The target was a YlxP-like protein from the Terrabacteria group.

Target sequence: MIVAVLRVELRLAGARSLKDKRRVVQSLLDRARREFRVAAAEVDRQDSWRRATLGFACVSAAADHASQILSRVTGLIERETRVELIDYAIEIL

Starting minibinder sequence: QNNPVRIRIMGFSEYFKLMTEEVASVEELRKMSPEELKKEFLKFALEKGKEKAKEYKLSPGLTEIYLKESKRAGRIMAEVFKRLLEEQ

Computed backbone of the complex, before any changes:
């Protein structure tokens, strides 16, 4: 059994309020859950307008499969024009 | 390291730290053109990613993913550093 995790750090330069940021973040979390069947949450910086830290996790029988899923989640975030992906890491537990 | 418990696919900040320790200080990087920065960041990230994949003794499938992520990290380094320079 393989568990893999992804942590991402985002910049939201266009956000004008916490409500504005939370809308963008919730959209990303929902899309990742729906498209990739991953667990997803905002895990830090909940009180910041312009920064967000997101966490993702998946389970698989194979490390390359789990890593590929989280690589695809990273790609989804990278393509989101309302955020800048400024750091991330994937860890296989 | 002879007993890795967890495989970590490094992201931007880890590669950037290693690059500033092994290749060029932040001050030296500031003097490079945007074209030079993109080239150097991508080159370093890919070279370091290959070293890590070999060190971890990854399967071919996991190696492919690791190197893909190394290339992404290099690109992100160039983009983020360029933005930080423009904000000064």
């Amino acid at each position: 059994m393989i568990v893999a995790v992804l942590r991402v750090e985002l910049r939201l330069a266009g956000a004008r309020s916490l409500k504005d940021k939370r809308r963008v973040v919730q959209s990303l979390l929902d899309r990742a859950r729906r498209e990739f069947r991953v667990a997803a949450a905002e895990v830090d910086r909940q009180d910041s307008w312009r920064r967000a830290t997101l966490g993702f996790a998946c389970v698989s029988a194979a490390a390359d499969h789990a890593s590929q899923i989280l690589s695809r989640v990273t790609g989804l975030i990278e393509r989101e024009t309302r955020v800048e992906l400024i750091d991330y890491a994937i860890e296989i537990l | 390291q002879n007993n890795p418990v967890r495989i970590r696919i490094m992201g931007f900040s880890e590669y950037f730290k290693l690059m500033t320790e092994e290749v060029a200080s932040v001050e030296e990087l500031r003097k490079m053109s945007p074209e030079e920065l993109k080239k150097e960041f991508l080159k370093f990230a890919l070279e370091k990613g290959k070293e890590k994949a070999k060190e971890y003794k990854l399967s071919p499938g996991l190696t492919e993913i690791y190197l893909k992520e190394s290339k992404r990290a290099g690109r992100i380094m160039a983009e983020v550093f360029k933005r930080l320079l423009e904000e000064q």

All structures and binding effects described here came from computation, not from measurement.

The first candidate made the replacements I7L/R83E in the starting binder and was predicted to bind less strongly. On the binder's strand, L7 kept the backbone hydrogen bond and packing with target I92, but binder L62 lost its contact with that residue. In helix 4, R83 had formed a salt bridge with target E84 while lying near the like charge of target R11. E83 reversed this arrangement, exchanging one possible repulsion for another. The starting sequence remained the working design.

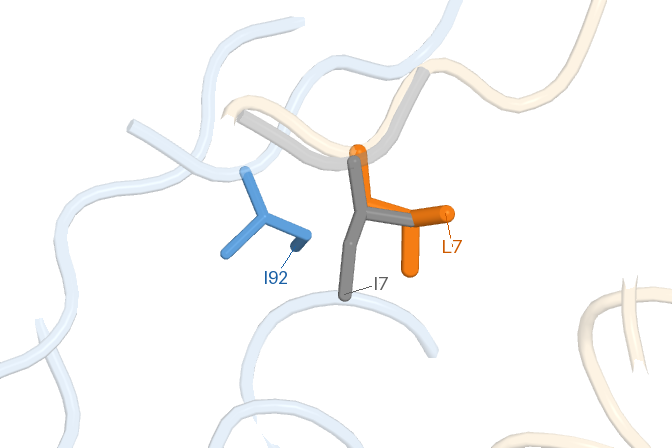
I7L beside target I92, with the old side chain in gray, the new one in orange and the target in blue. Only one of the repeated predictions is pictured each time, with dashes for its possible hydrogen bonds; the description keeps to bonds found in a majority of the models.

For I9Y/F12Y, predicted affinity was essentially unaltered. On the strand, Y9 preserved the backbone pairing and packing with target I90, reached target I92 and hydrogen-bonded to target S67. In helix 1, Y12 added packing against target D87. Binder L62 again lost touch with target I92, which may have offset these gains. Neither replacement was kept.

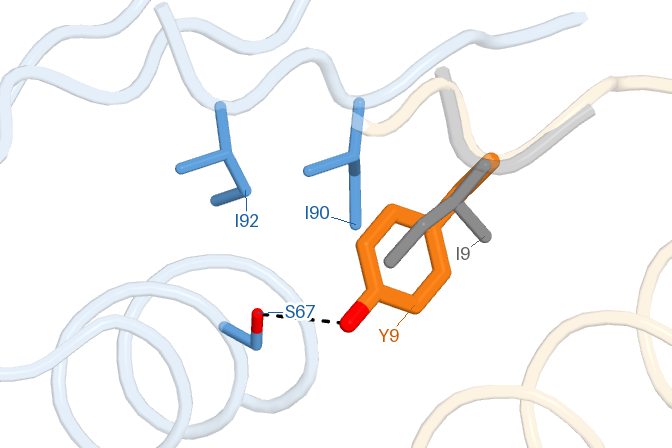
I9Y with target S67, I90 and I92.

The R72K/R83H variant seemed, in the prediction, to bind much less strongly than the working design. From helix 4, R72 had hydrogen-bonded to the backbone of target S71, lain against target T74 and Y88, and formed a salt bridge with target E78. Lysine keeps the charge but lacks the broad guanidinium group that can serve several partners at once. R83H also put the bridge to target E84 at risk. The variant could not be placed reliably, so both explanations were inferences.

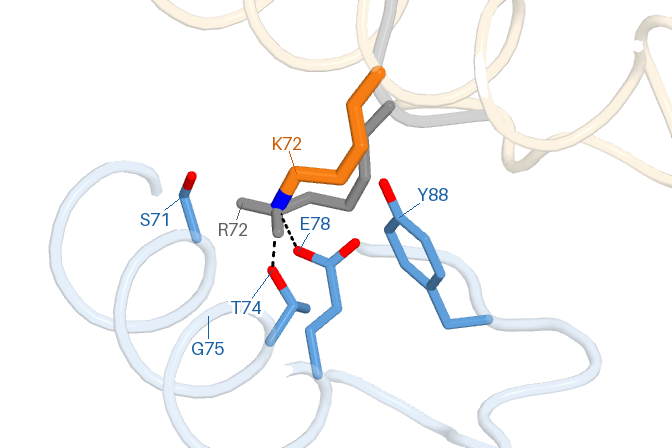
R72K with target S71, T74, G75, E78 and Y88.

The I65V/R75L variant was expected to bind far more weakly. In helix 4, I65 had rested against D64, S67 and Q68 of the target helix, and R75 had paired with target E78. Valine is a carbon smaller and leucine has no charge, so both contacts may have suffered, although no dependable model of the complex emerged to show it.

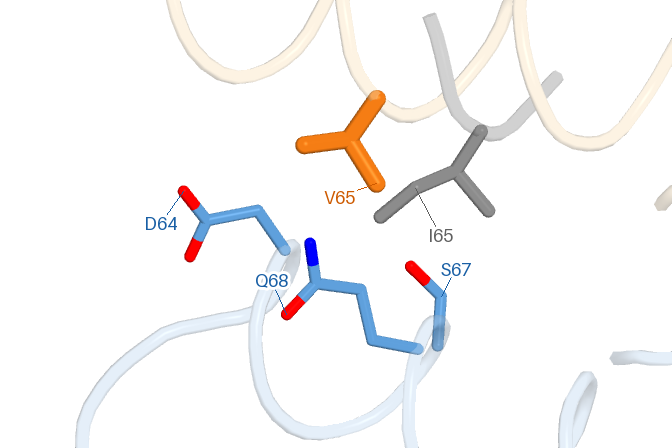
I65V with target D64, S67 and Q68.

Computed affinity for R8K/F12Y/A73S/E87D was about the same as before. K8, like the arginine it replaced, only grazed the target strand. Y12 added packing with target D87, and S73 in helix 4 gained a hydrogen bond to target Y88. At binder position 87, the shorter aspartate gave up the salt bridge to target R11. Gains and losses may have cancelled, and the candidate was set aside.

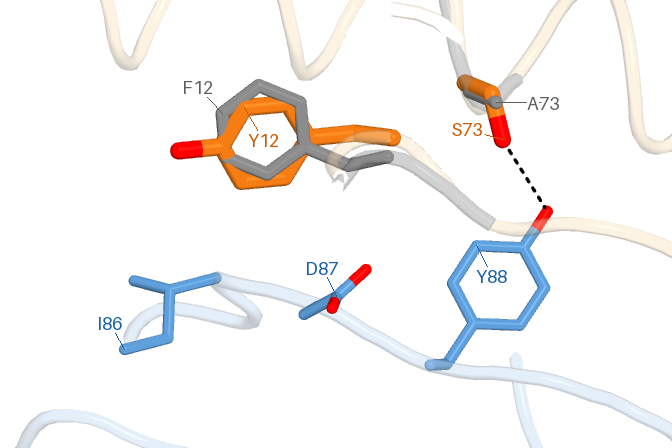
F12Y and A73S with target I86, D87 and Y88.

As modelled, R8I/G61A/R72M/E87M appeared to bind far less strongly than the working design. Binder R8 and G61 had made only marginal contact, whereas R72 and E87 had formed salt bridges with target E78 and R11, respectively. Methionine can supply packing but neither charge pair, a plausible reason for the drop. The variant's position on the target was uncertain.

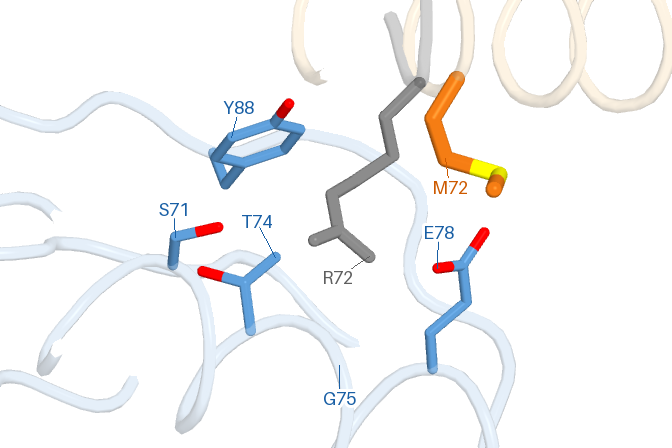
R72M, laid onto the earlier design's pose, with target S71, T74, G75, E78 and Y88.

The R8F/K68R variant was predicted to bind about as strongly as the working design. Both positions had been at the fringe of the interface. Now F8 leaned on target I90, and R68 in helix 4 hydrogen-bonded to target Q68. However, binder I7 and I9 lost their backbone hydrogen bonds to target I92 and I90, and binder R6 left target L93. The new contacts apparently came at the expense of strand pairing, and the replacements were not kept.

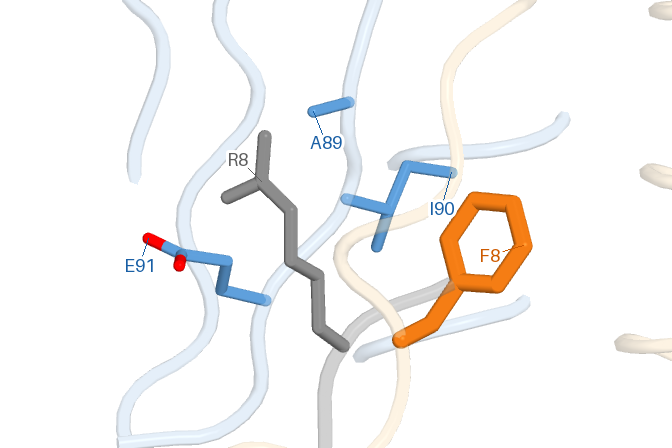
R8F with target A89, I90 and E91.

For S13R/R72E, predicted affinity was severely compromised. The small hydroxyl of S13, in helix 1, had hydrogen-bonded to target D87, and arginine may have been too long to take its place. R72E put a negative charge where the binder had paired with target E78, probably turning attraction into repulsion. No reliable complex was available to check either idea.

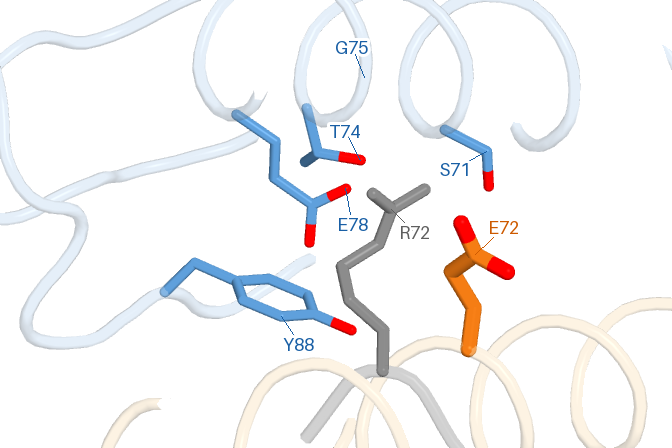
R72E with target S71, T74, G75, E78 and Y88.

The calculations suggested that E69D/R72K/R75K/R83A bound much less strongly than the working design. All four replacements shortened side chains on helix 4. E69 had hydrogen-bonded to target S71 and Y88, R72 and R75 had shared target E78, and R83 had paired with target E84. Three of the replacements preserved charge, so reach and shape may have mattered, though removing R83 could also have contributed. The new contacts could not be established.

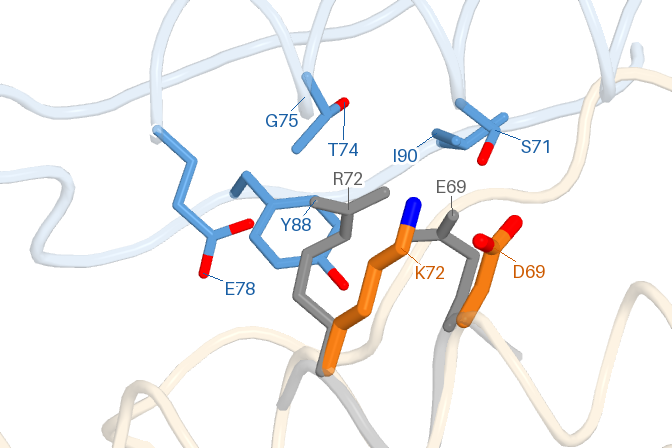
R72K and E69D, laid onto the earlier design's pose, with target S71, T74, G75, E78, Y88 and I90.

The V23G/K57G variant was predicted to bind more strongly. Both positions lay in binder loops, and neither made lasting contact with the target before or after, so their contacts did not explain the gain. Glycine allows backbone angles that other residues disfavor and may have let the loops relax. This candidate became the working design.

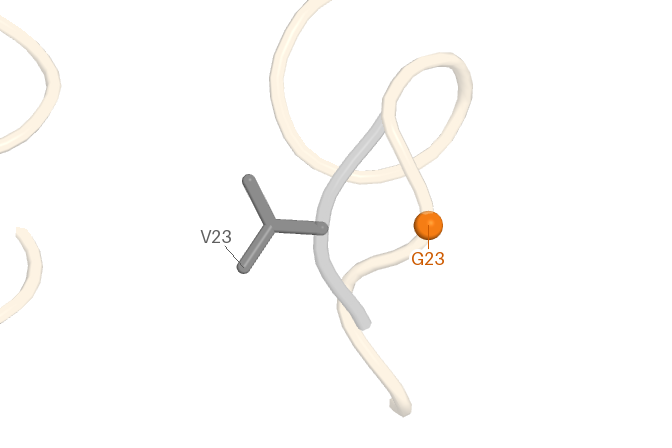
V23G, with no target residue near enough to be drawn.

Modelled affinity for R6Q/E69D/R72H/R75L was compromised. In the binder's loop, Q6 lost the contacts R6 had made with target I92 and L93. D69 no longer held target S71 and Y88, and L75 let go of target E78. H72 still touched target T74 and hydrogen-bonded to target E78, but without a salt bridge. The binder shifted: its I7 moved from target I92 to L93, its I9 picked up target V5 and A89, and its R8 lost a bridge to target E91. The candidate was dropped.

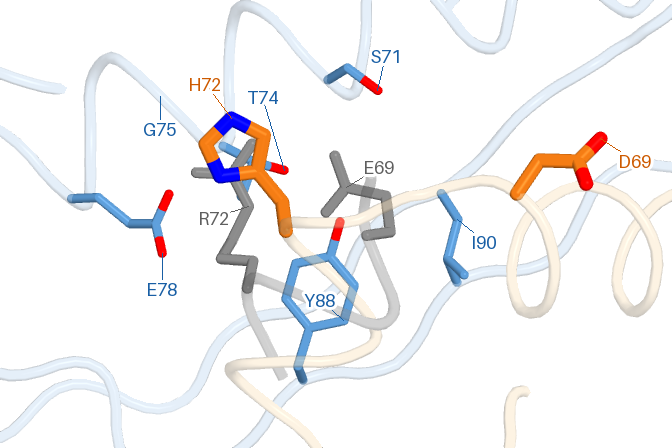
R72H and E69D with target S71, T74, G75, E78, Y88 and I90.

In the prediction, E14D/E79K seemed to bind more strongly than the working design. Neither glutamate had engaged the target consistently. D14 in helix 1 now just brushed target A89, and K79 in helix 4 did the same with target E84. A positive charge near that acidic residue may have helped, but no salt bridge formed and the contacts explained little. Both replacements were carried forward.

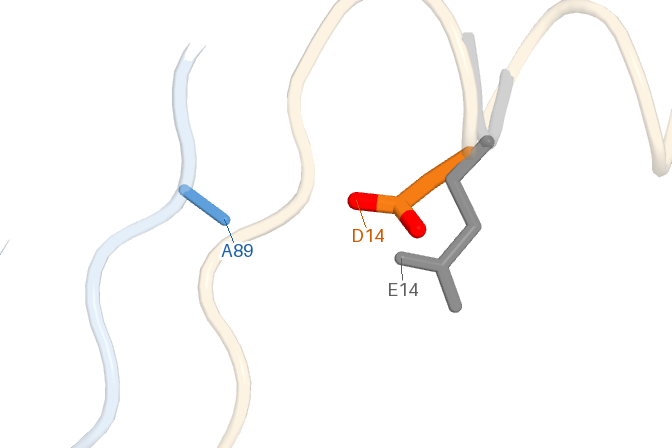
E14D with target A89.

The V5I/E64K/E69Q/M77G variant was expected to bind more strongly. Q69 kept the hydrogen bond to target S71 and the backbone hydrogen bond to target Y88, lost the side-chain bond to that tyrosine, and added packing with target I90. A neutral amide may have suited this partly nonpolar patch better than a carboxylate. Elsewhere, binder A73 gained a backbone hydrogen bond to target Y88, and binder V80 reached target E84. I5, K64 and G77 had no persistent target contacts but could have acted indirectly. All four entered the working design.

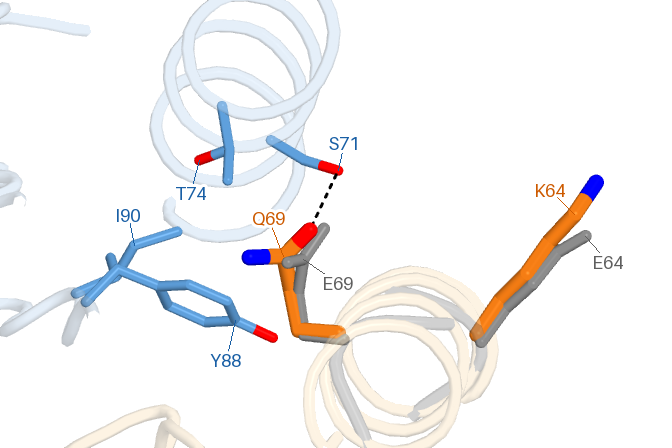
E69Q and E64K with target S71, T74, Y88 and I90.

For I7W/R72Y, computed affinity fell sharply. Binder I7 had fitted against target I92 where the strands paired, and tryptophan may have been too bulky there. Tyrosine at binder position 72 offered a flat surface but no positive charge for target E78. The modelling gave no trustworthy arrangement of the two proteins, leaving the cause open.

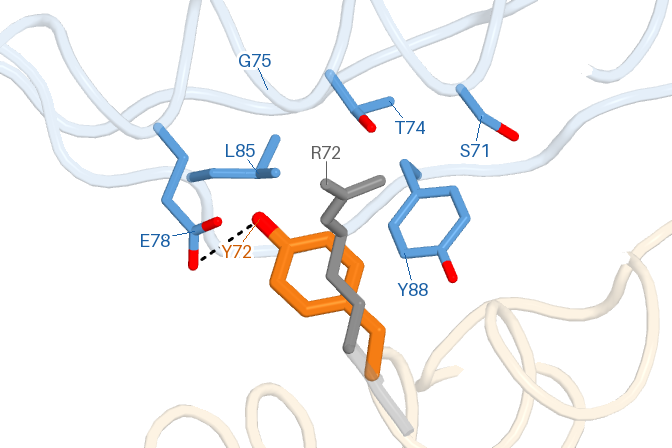
R72Y with target S71, T74, G75, E78, L85 and Y88.

The Q69D/R75E variant appeared, by computation, to bind far less strongly than the working design. D69 hydrogen-bonded to target S71 and Y88 but lost the packing against target S71 and I90. E75 gave up the salt bridge with target E78 and may have been repelled by it. Binder L62 also lost contact with target A63, and binder A73 lost its bond to target Y88.

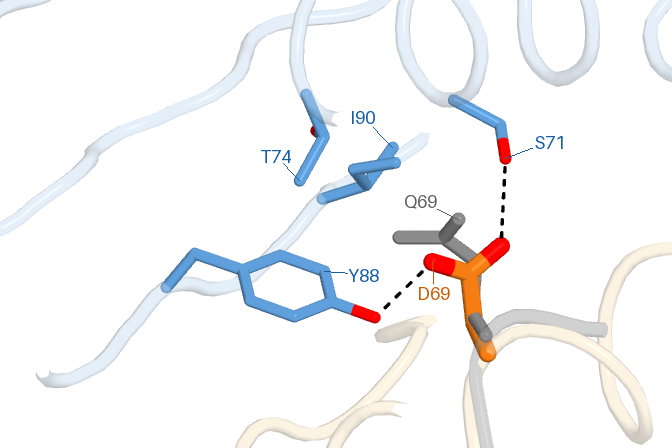
Q69D with target S71, T74, Y88 and I90.

The R8G/F12Y/Q69E/R72L variant was predicted to bind much more weakly. In the working design, R8 formed a salt bridge with target E91, and glycine removed that side chain while possibly loosening the strand. Leucine could not reproduce the polar contacts of R72 with target S71 and E78. Binder Y12 and E69 had both been accommodated earlier, making the lost arginines the likelier causes, though the binding mode was unresolved.

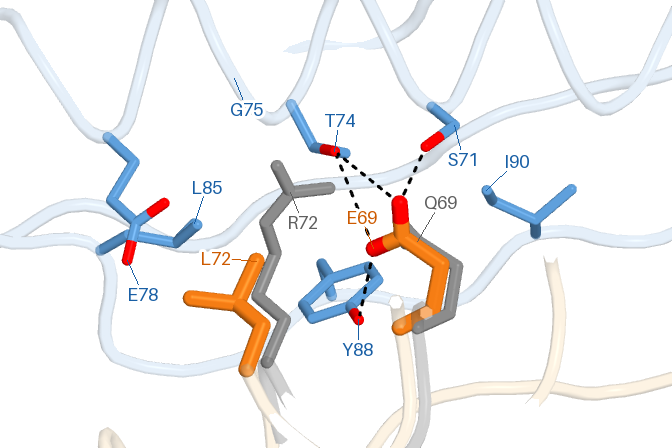
Q69E and R72L with target S71, T74, G75, E78, L85, Y88 and I90.

Predicted affinity for I9R/R72H was heavily compromised. I9R placed a charge where the binder's strand had made nonpolar contact with target I90. Histidine, shorter than arginine and mostly neutral, was unlikely to span target S71, E78 and Y88 as R72 had. With no credible placement of the variant, the two effects could not be separated.

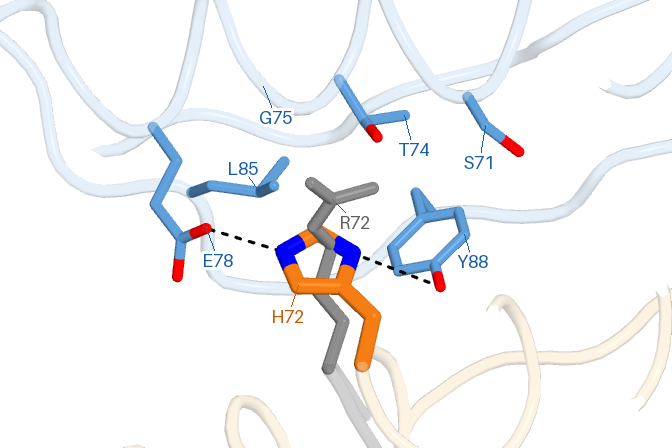
R72H with target S71, T74, G75, E78, L85 and Y88.

The modelling suggested that R8Q/S13A/R72Q/E87P bound far less strongly than the working design. Q72 hydrogen-bonded to target T74 and E78 and stayed against target Y88, but the salt bridges from binder positions 8, 72 and 87 to target E91, E78 and R11 were gone. A13 retained only the backbone bond to target D87, and proline may have frayed the end of helix 4. New contacts from binder R6 to target E91 and binder Q69 to target Y88 evidently did not compensate.

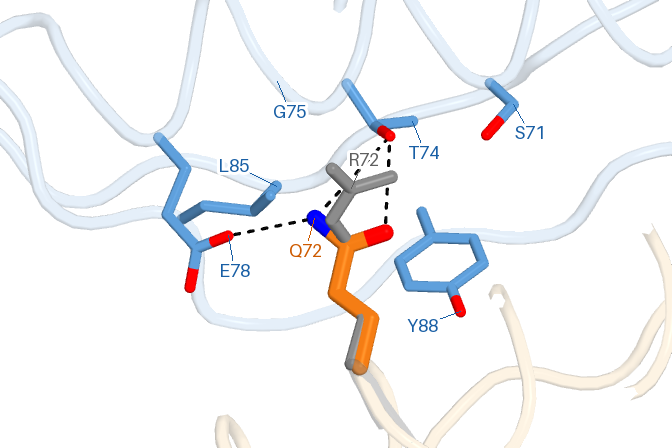
R72Q with target S71, T74, G75, E78, L85 and Y88.

The Q69Y/R75K variant was expected to bind much less strongly. Y69 hydrogen-bonded to target T74 and the backbone of target L70 and S71, and lay against target Y88 and I90. K75, despite its charge, did not maintain the bridge to target E78. Binder M10 gained a backbone bond to target Y88, while binder V80 lost target E84. The missing bridge, or strain from fitting the ring, may have outweighed the added contacts.

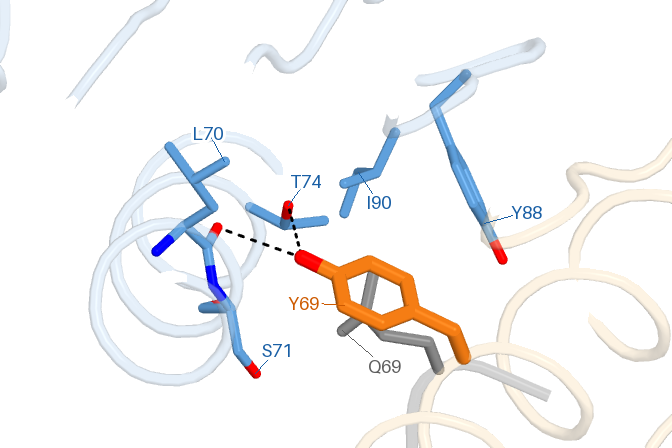
Q69Y with target L70, S71, T74, Y88 and I90.

The best design overall carried V5I/E14D/V23G/K57G/E64K/E69Q/M77G/E79K. It was predicted to bind far more strongly than the starting binder, and its interface was modelled with confidence.

Final sequence: QNNPIRIRIMGFSDYFKLMTEEGASVEELRKMSPEELKKEFLKFALEKGKEKAKEYGLSPGLTKIYLKQSKRAGRIGAKVFKRLLEEQ

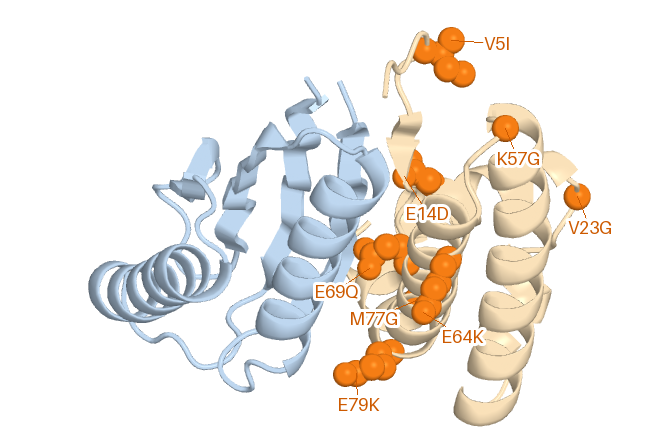
The final complex, with the target in pale blue, the binder in pale orange and the side chains that differ from the start as orange spheres.

The predictions favored a binder that paired its backbone with the target's strand, through binder I7, I9 and G11 opposite target I92, I90 and Y88. Isoleucine suited positions 7 and 9, although tyrosine was tolerated at 9. Alongside them, binder R6 and R8 paired with target E91, and the small polar S13 bonded to target D87. On helix 4, the favored design kept nonpolar L62 and I65 against the target helix, and I76 and V80 near target I86. It had glutamine at 69 between target S71 and Y88, arginines at 72 and 75 for target E78, and R83 and E87 opposite target E84 and R11.

Every candidate that replaced binder R72 or R75 was predicted to bind less strongly, even with lysine, although neither was ever changed alone. With the same caveat, the predictions disfavored aspartate or tyrosine at binder position 69, tryptophan at 7, arginine at 9 and the loss of R83. Extra contacts brought no predicted gain when strand pairing or a salt bridge was lost with them. What the predictions favored was keeping the paired strand and both arginines at target E78, while varying loops and positions at the edge of the interface.